# Designing a minibinder for a Cyanobium PAP/fibrillin family protein

The starting design was a 68-residue helical minibinder set against a PAP/fibrillin family protein from an unclassified Cyanobium. All structures here were computed, so every effect on binding is a prediction, not a measurement.

Target: MGPASSLRQQLLHTLEQPERSQPGSLRALIESLEREQPADLTRQADLLPGVWQLRWSSGRGPEQLLGPWTESLQALDPAQGRALNLLRLRGPAGLGGQITVLAAIKPIGPQRLSLRFVRGGWSGPCLGSRPFELQRNLRQSFSAWLDVTVLDQALRICRGSAGTVYALTRHPLALSAIPWPSESD

Starting binder: MDFAEIFDKGLDMMEEIQEKNPGKSAIRRDDLDDLFAEALRSGDPYSIAVTIIAYAFYLAIFQFADPD

Backbone model:
């Protein structure tokens, strides 16, 4: 077992309960793995597709206040040039719902994805045969990019333009189960 | 007032903050914090619900990456 494989396993274990980490130790594991096994999207693009769960970020945002009853997911479907961010809200007896944001994505460098956010939506709960859904095009799209700095079957590390670090693990939900918005309203 | 109206107004609020502060994601969050505090002081359930939806969209976008 190589050193990067051991670092990856240690990081995955830490990401199960990231709040138990000492200050800076999770960032140090991430930085070590970024040095040892940097991602290269020209060789690893087949690992991007899937549903990814946000487990930790270096940002000090309100996502910390929503963690116990929320699930933050990012579905990547590069073959269709699209991604869907989902903020899922837990509810009793499956009565939760989710905020969705659709983005157009494309690779623009060996680690870089461009994103253009185009639609906001709400999906759920499902009462009867169809889920309750709302969708709206954004009046002006928002452009962004992210660097995928580490990528394997189970783990994805990303960095935004402001240097915020995002650590994600692969989620068992299939892309076919994702509530992709339709092309037309 | 129904949820579709609250949803639309919440997304409008998020977009208006973004339009005022292009390329400054940290300022967008502070603006939402101020609006939420104002909604709480008002005690108006409609204003509170609209601001919560705006927060949820900000959070959903935030996990994608920082805006350019």
């Amino acid at each position: 077992m190589g050193p990067a494989s051991s670092l990856r396993q240690q990081l995955l274990h830490t990401l199960e309960q990231p709040e138990r980490s000492q200050p800076g130790s999770l960032r140090a594991l991430i930085e070590s793995l970024e040095r040892e096994q940097p991602a290269d999207l020209t060789r690893q693009a087949d690992l991007l597709p899937g549903v990814w769960q946000l487990r930790w970020s270096s940002g000090r945002g309100p996502e910390q206040l929503l963690g116990p009853w929320t699930e933050s997911l990012q579905a990547l479907d590069p073959a269709q040039g699209r991604a869907l961010n989902l903020l899922r809200l837990r509810g009793p007896a499956g009565l939760g719902g989710q905020i969705t944001v659709l983005a157009a994505i494309k690779p623009i460098g060996p680690q870089r994805l461009s994103l253009r956010f185009v639609r906001g939506g709400w999906s759920g709960p499902c009462l009867g045969s169809r889920p309750f859904e709302l969708q709206r095009n954004l009046r002006q799209s928002f452009s962004a990019w992210l660097d995928v700095t580490v990528l394997d079957q189970a783990l994805r590390i990303c960095r935004g333009s402001a240097g915020t670090v995002y650590a994600l693990t692969r989620h068992p939900l299939a892309l076919s189960a994702i509530p992709w918005p339709s092309e037309s309203d | 007032m129904d949820f579709a109206e609250i949803f639309d107004k919440g997304l409008d609020m998020m977009e208006e903050i973004q339009e005022k502060n292009p390329g400054k994601s940290a300022i967008r969050r502070d603006d939402l914090d101020d609006l939420f505090a104002e909604a709480l002081r008002s005690g108006d359930p409609y204003s509170i619900a609209v601001t919560i939806i705006a927060y949820a969209f900000y959070l959903a976008i935030f996990q994608f990456a920082d805006p350019d």

The binder's first helix laid Phe3 and Phe7 against target Trp122 and Leu134, while its acidic residues paired with target Arg136 and Arg139. Helix 3 covered a nonpolar surface that included target Leu87, Ile99 and Val101. The binder's tail ran past target Gln74, Leu146 and Tyr166.

Each design was built on the best so far, called the parent, and compared with it.

## Leu11 to Ile, Glu15 to Leu, Ala56 to Leu

Introduced together, these swaps left predicted affinity about the same. In helix 1, Ile11 lost touch with target Leu138, and Leu15 gave up glutamate's salt bridges to target Arg136 and Arg139. In helix 3, Leu56 met target Ile99, as alanine had. Its extra nonpolar bulk may have offset the losses. The starting design remained the parent.

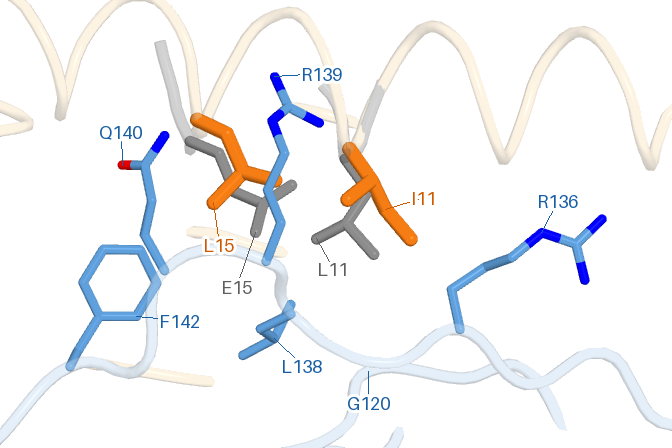
Glu15 to Leu and Leu11 to Ile near target Arg136, Leu138 and Arg139, with old side chains gray, new ones orange and target residues blue. Dashes in these pictures mark polar contacts in a single prediction; the text goes by what most predictions agree on, which may be fewer bonds.

## Pro22 to Gly, Leu59 to Ile

Against the parent, this pair was predicted to bind more strongly. Loop position 22 had no lasting target contact before or after. In helix 3, Ile59 kept leucine's contacts with target Pro62, Leu66 and Leu87 but left Glu63. Binder Ser25 and Ile27 now reached target Phe142, perhaps because glycine let the loop settle differently. Both swaps were carried forward.

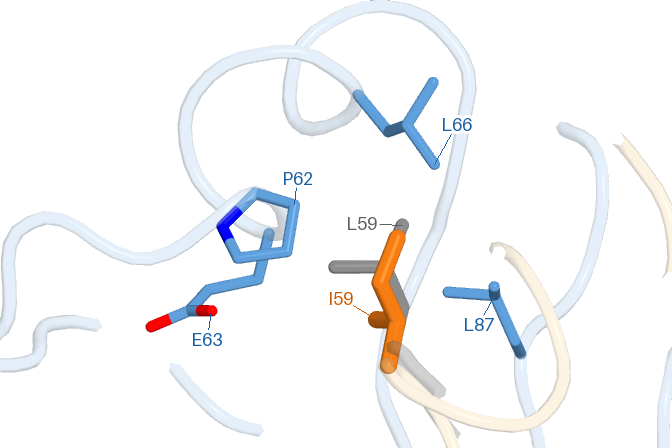
Leu59 to Ile among target Pro62, Glu63, Leu66 and Leu87.

## Gly23 to Phe, Phe62 to Arg, Pro67 to Val

This variant's modelled binding underperformed the parent's. Phe23 leaned on target Gln140, which glycine had only grazed, and tail position 67 stayed peripheral. In helix 3, Arg62 kept a backbone hydrogen bond to target Tyr166 but lost the contact with target Phe142. A charged chain was probably a poor substitute beside that ring.

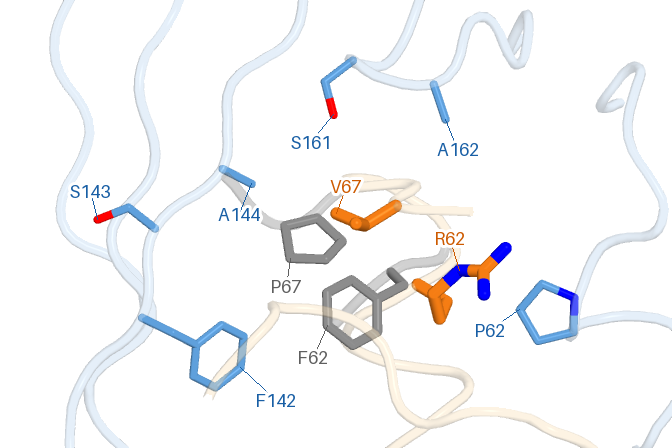
Phe62 to Arg and Pro67 to Val with target Phe142, Ser161 and Ala162.

## Glu15 to Trp, Gln63 to Leu

These swaps compromised predicted affinity. Trp15 lay along target residues 138 to 140 but could not form glutamate's salt bridges, and binder Asp12 lost its own as well. At the end of helix 3, Leu63 traded a hydrogen bond with target Ser72 for contact with target Leu54 and Tyr166. The added nonpolar surface apparently did not repay the polar losses.

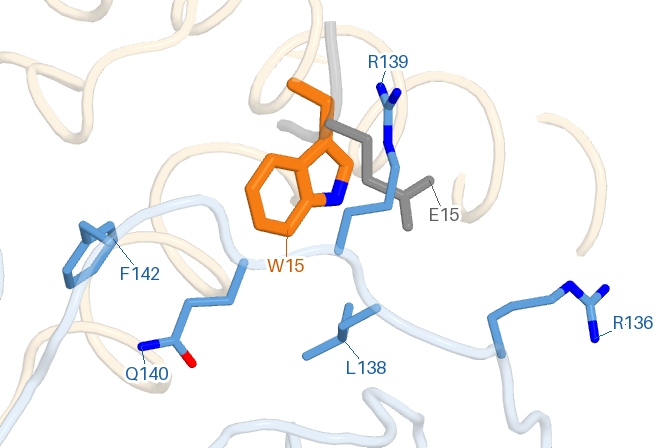
Glu15 to Trp beside target Arg136, Leu138, Arg139 and Gln140.

## Ala4 to Asp, Gln63 to Gly

Compared with the parent, computed binding was weaker. Asp4 still touched target Leu134, placing a charge against a hydrophobic side chain. Gly63 lost the hydrogen bond to target Ser72, and glycine also tends to loosen helices. Either swap could have been responsible.

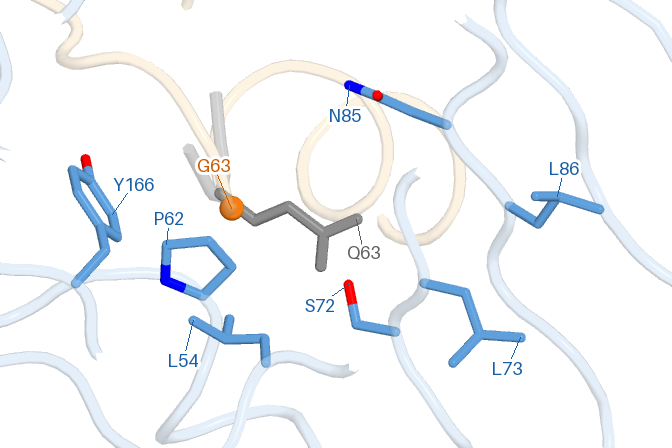
Gln63 to Gly near target Leu54, Ser72 and Tyr166.

## Gln18 to Glu, Ala65 to Thr

This design's predicted binding paralleled the parent's. Glu18, in helix 1, stayed against target Phe142 but lost glutamine's hydrogen bond to the target Ser141 backbone. In the tail, Thr65 kept target Leu146, added Ala144 and Trp145, and bonded through its backbone to target Ser161. Gains and losses may have cancelled, and neither swap was kept.

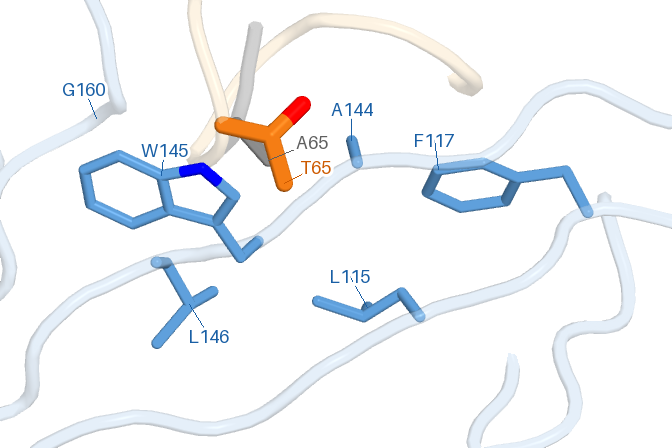
Ala65 to Thr beside target Ala144, Trp145 and Leu146.

## Ile53 to Leu, Ala56 to Leu

Placed in helix 3, these leucines improved predicted affinity. Position 53, previously without a stable contact, just brushed target Ile99. Leu56 spanned target Leu87 and Ile99, where alanine had reached only Ile99. Fuller coverage of this nonpolar strand surface was a plausible cause, although Leu56 was never tested alone. Both swaps entered the parent.

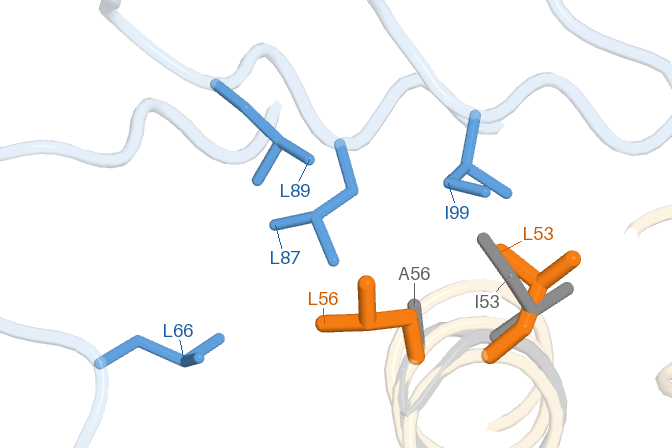
Ala56 to Leu and Ile53 to Leu with target Leu87, Leu89 and Ile99.

## Phe3 to Tyr, Asp33 to Glu, Ile61 to Gln

Relative to the new parent, modelled binding was weaker. Tyr3 retained target Trp122 and Phe132 but lost Leu134, while position 33, in helix 2, stayed off the interface. In helix 3, Gln61 lost target Phe142 and put an amide against target Val101 and Phe117. Both contacting swaps added polarity at hydrophobic sites, which may explain the decline.

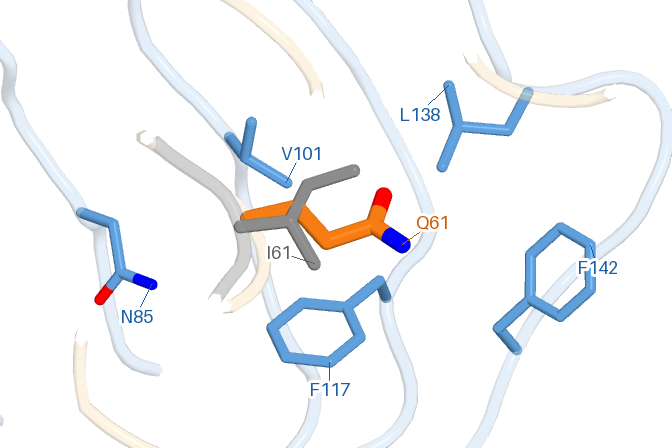
Ile61 to Gln among target Val101, Phe117 and Phe142.

## Phe3 to Tyr, Gln63 to Gly, Phe64 to Asn

This variant fell short of the parent in predicted binding. Tyr3 again lost target Leu134, and Gly63 lost target Ser72. Phe64, at the start of the tail, had spread over target Leu54, Ser72, Leu73, Gln74, Asn85 and Leu168. Asparagine reached only Gln74 and Asn85, probably leaving the nonpolar part of that site poorly covered.

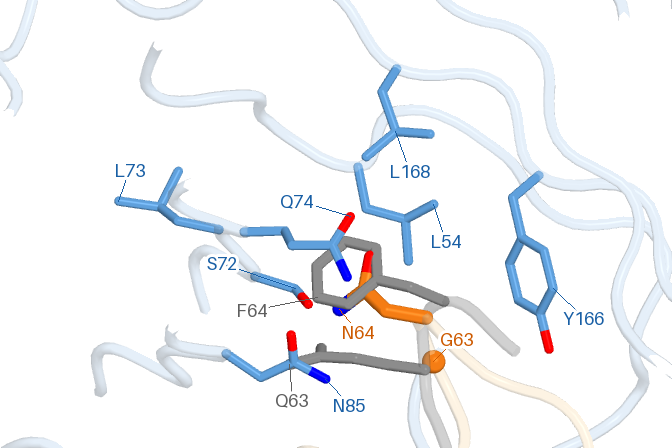
Phe64 to Asn and Gln63 to Gly near target Leu54, Ser72, Gln74 and Leu168.

## Ile61 to Gln, Phe62 to Tyr

With these swaps, computed affinity declined. Tyr62 preserved the ring contact with target Phe142. Gln61 lost that same neighbour, along with a backbone hydrogen bond to target Asn85, making glutamine the likelier cause.

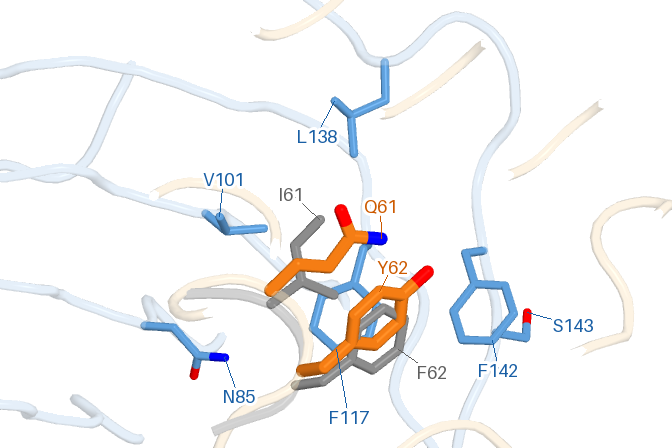
Ile61 to Gln and Phe62 to Tyr with target Asn85, Phe117 and Phe142.

## Ile61 to Gln, Gln63 to Gly

Set against the parent, this pair was predicted to bind more weakly. Gln61 again let go of target Phe142 and Asn85, while Gly63 gave up target Ser72. Every design containing Gln61 had lost ground, suggesting that this site preferred a hydrocarbon side chain.

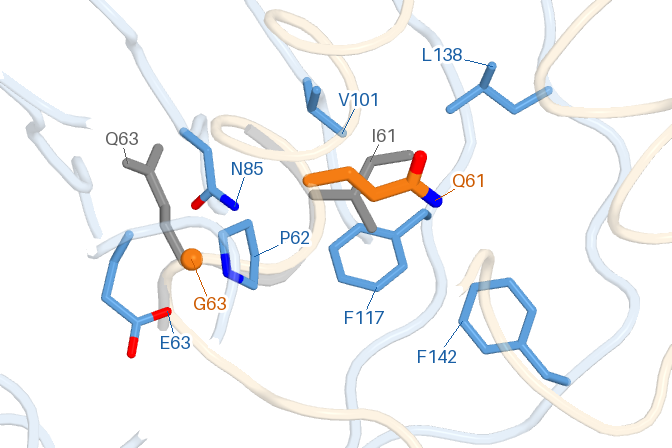
Ile61 to Gln and Gln63 to Gly near target Asn85, Val101 and Phe142.

## Gln63 to Gly, Ala65 to Ser

This variant's modelled binding roughly matched the parent's. Gly63 lost the bond to target Ser72, and Ser65 only skimmed target Leu146, where alanine had rested. The contacts did not readily explain this tolerance, though binder Asp66 gained a hydrogen bond to the target Gly163 backbone. The result cautioned against blaming Gly63 alone for earlier declines. The parent was unchanged.

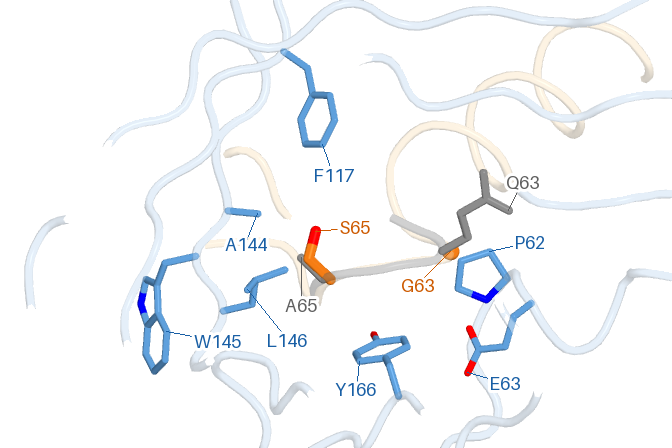
Gln63 to Gly and Ala65 to Ser with target Pro62, Leu146 and Tyr166.

## Phe3 to Val, Asp33 to Glu, Pro67 to Val

Introduced into the binder, these swaps raised predicted affinity. The smaller Val3 kept phenylalanine's contacts with target Trp122, Phe132 and Leu134. Glu33 remained off the interface, and Val67 exchanged a backbone hydrogen bond to target Ser161 for contact with target Ala144. Glu33 and Val67 had each appeared in a poorer design, but with other partners, so Val3 could not take sole credit. All three were kept.

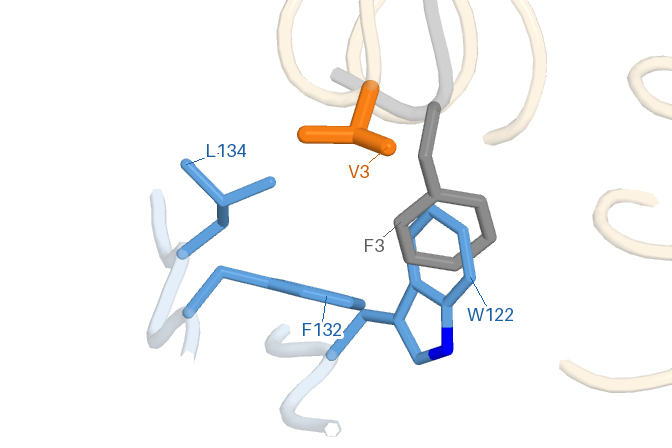
Phe3 to Val against target Trp122, Phe132 and Leu134.

## Leu11 to Ala, Leu53 to Tyr

Versus this parent, computed binding was far weaker. Ala11 still touched target Arg136 but no longer reached Gly120. Tyr53 kept the contact leucine now made with target Trp122 and added Ile99. Alanine may have left a gap over the target's glycine, which has no side chain to fill it, or tyrosine may have crowded its site.

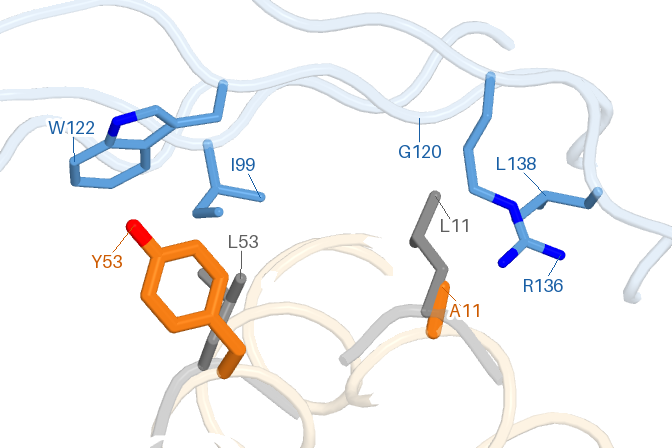
Leu11 to Ala and Leu53 to Tyr near target Ile99, Gly120 and Trp122.

## Leu11 to Val, Glu15 to Asn, Ile59 to Leu

This design's predicted binding fell far below the parent's. Val11, like alanine, missed target Gly120. Asn15 lost the salt bridge to target Arg136 and hydrogen bonds to the target backbone at Arg139 and Gln140. Leu59 touched target Glu63 instead of Leu66 and Leu87. The damage was probably shared between helices 1 and 3.

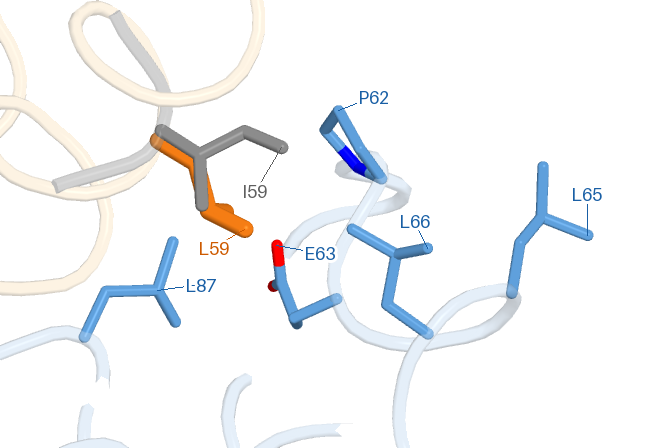
Ile59 to Leu among target Pro62, Glu63, Leu66 and Leu87.

## Val3 to Tyr, Phe62 to Leu, Phe64 to Tyr

Together, these swaps severely compromised modelled affinity. Tyr3 once more lost target Leu134. Leu62 left target Phe142, although its backbone bonded to target Tyr166, and Tyr64 lost target Ser72 and Leu73. Modest misfits at separate sites may have added up.

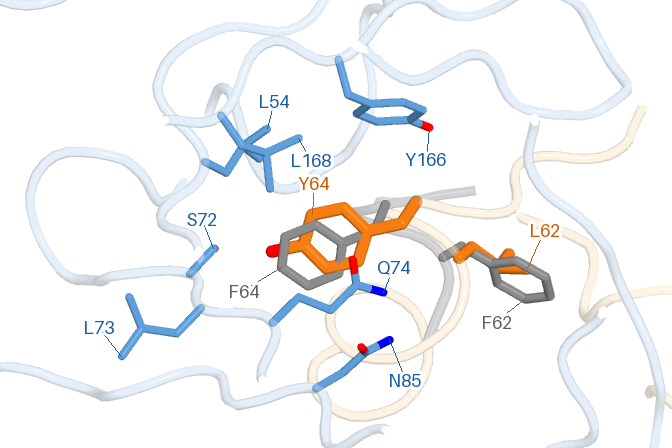
Phe64 to Tyr and Phe62 to Leu with target Ser72, Leu73 and Tyr166.

## What this target wants from a binder

The best design, predicted to bind far better than the start, combined Phe3 to Val, Pro22 to Gly, Asp33 to Glu, Ile53 to Leu, Ala56 to Leu, Leu59 to Ile and Pro67 to Val.

Final binder: MDVAEIFDKGLDMMEEIQEKNGGKSAIRRDDLEDLFAEALRSGDPYSIAVTILAYLFYIAIFQFADVD

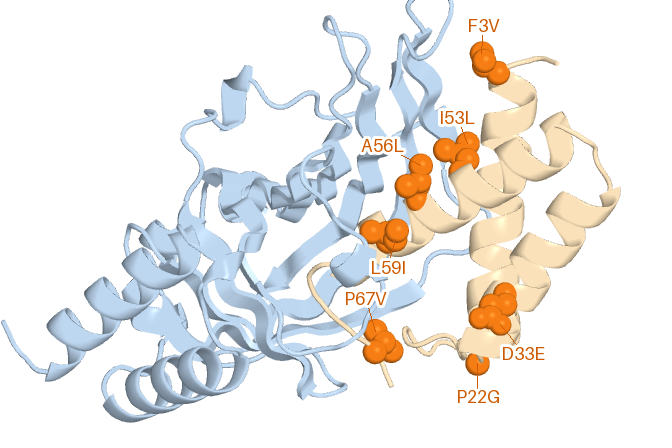
The final complex, with the target pale blue, the binder pale orange and side chains that differ from the start as orange spheres.

Because swaps always came in groups, preferences at single positions are inferences. In helix 1, the predictions favored nonpolar Val3 and the unvaried Phe7 against target Trp122 and Leu134, a leucine-sized residue at 11, and acids at 8, 12 and 15 facing target Arg136 and Arg139. In helix 3, they favored aliphatic Leu53, Leu56, Ile59 and Ile61 over the target's hydrophobic surface. Beyond these came phenylalanines at 62 and 64, with Gln63 a useful but apparently dispensable partner for target Ser72.

The predictions argued against tyrosine at binder position 3, shrinking position 11, stripping helix 1 of its salt bridges without compensation, and adding polarity at 61, 62 or 64.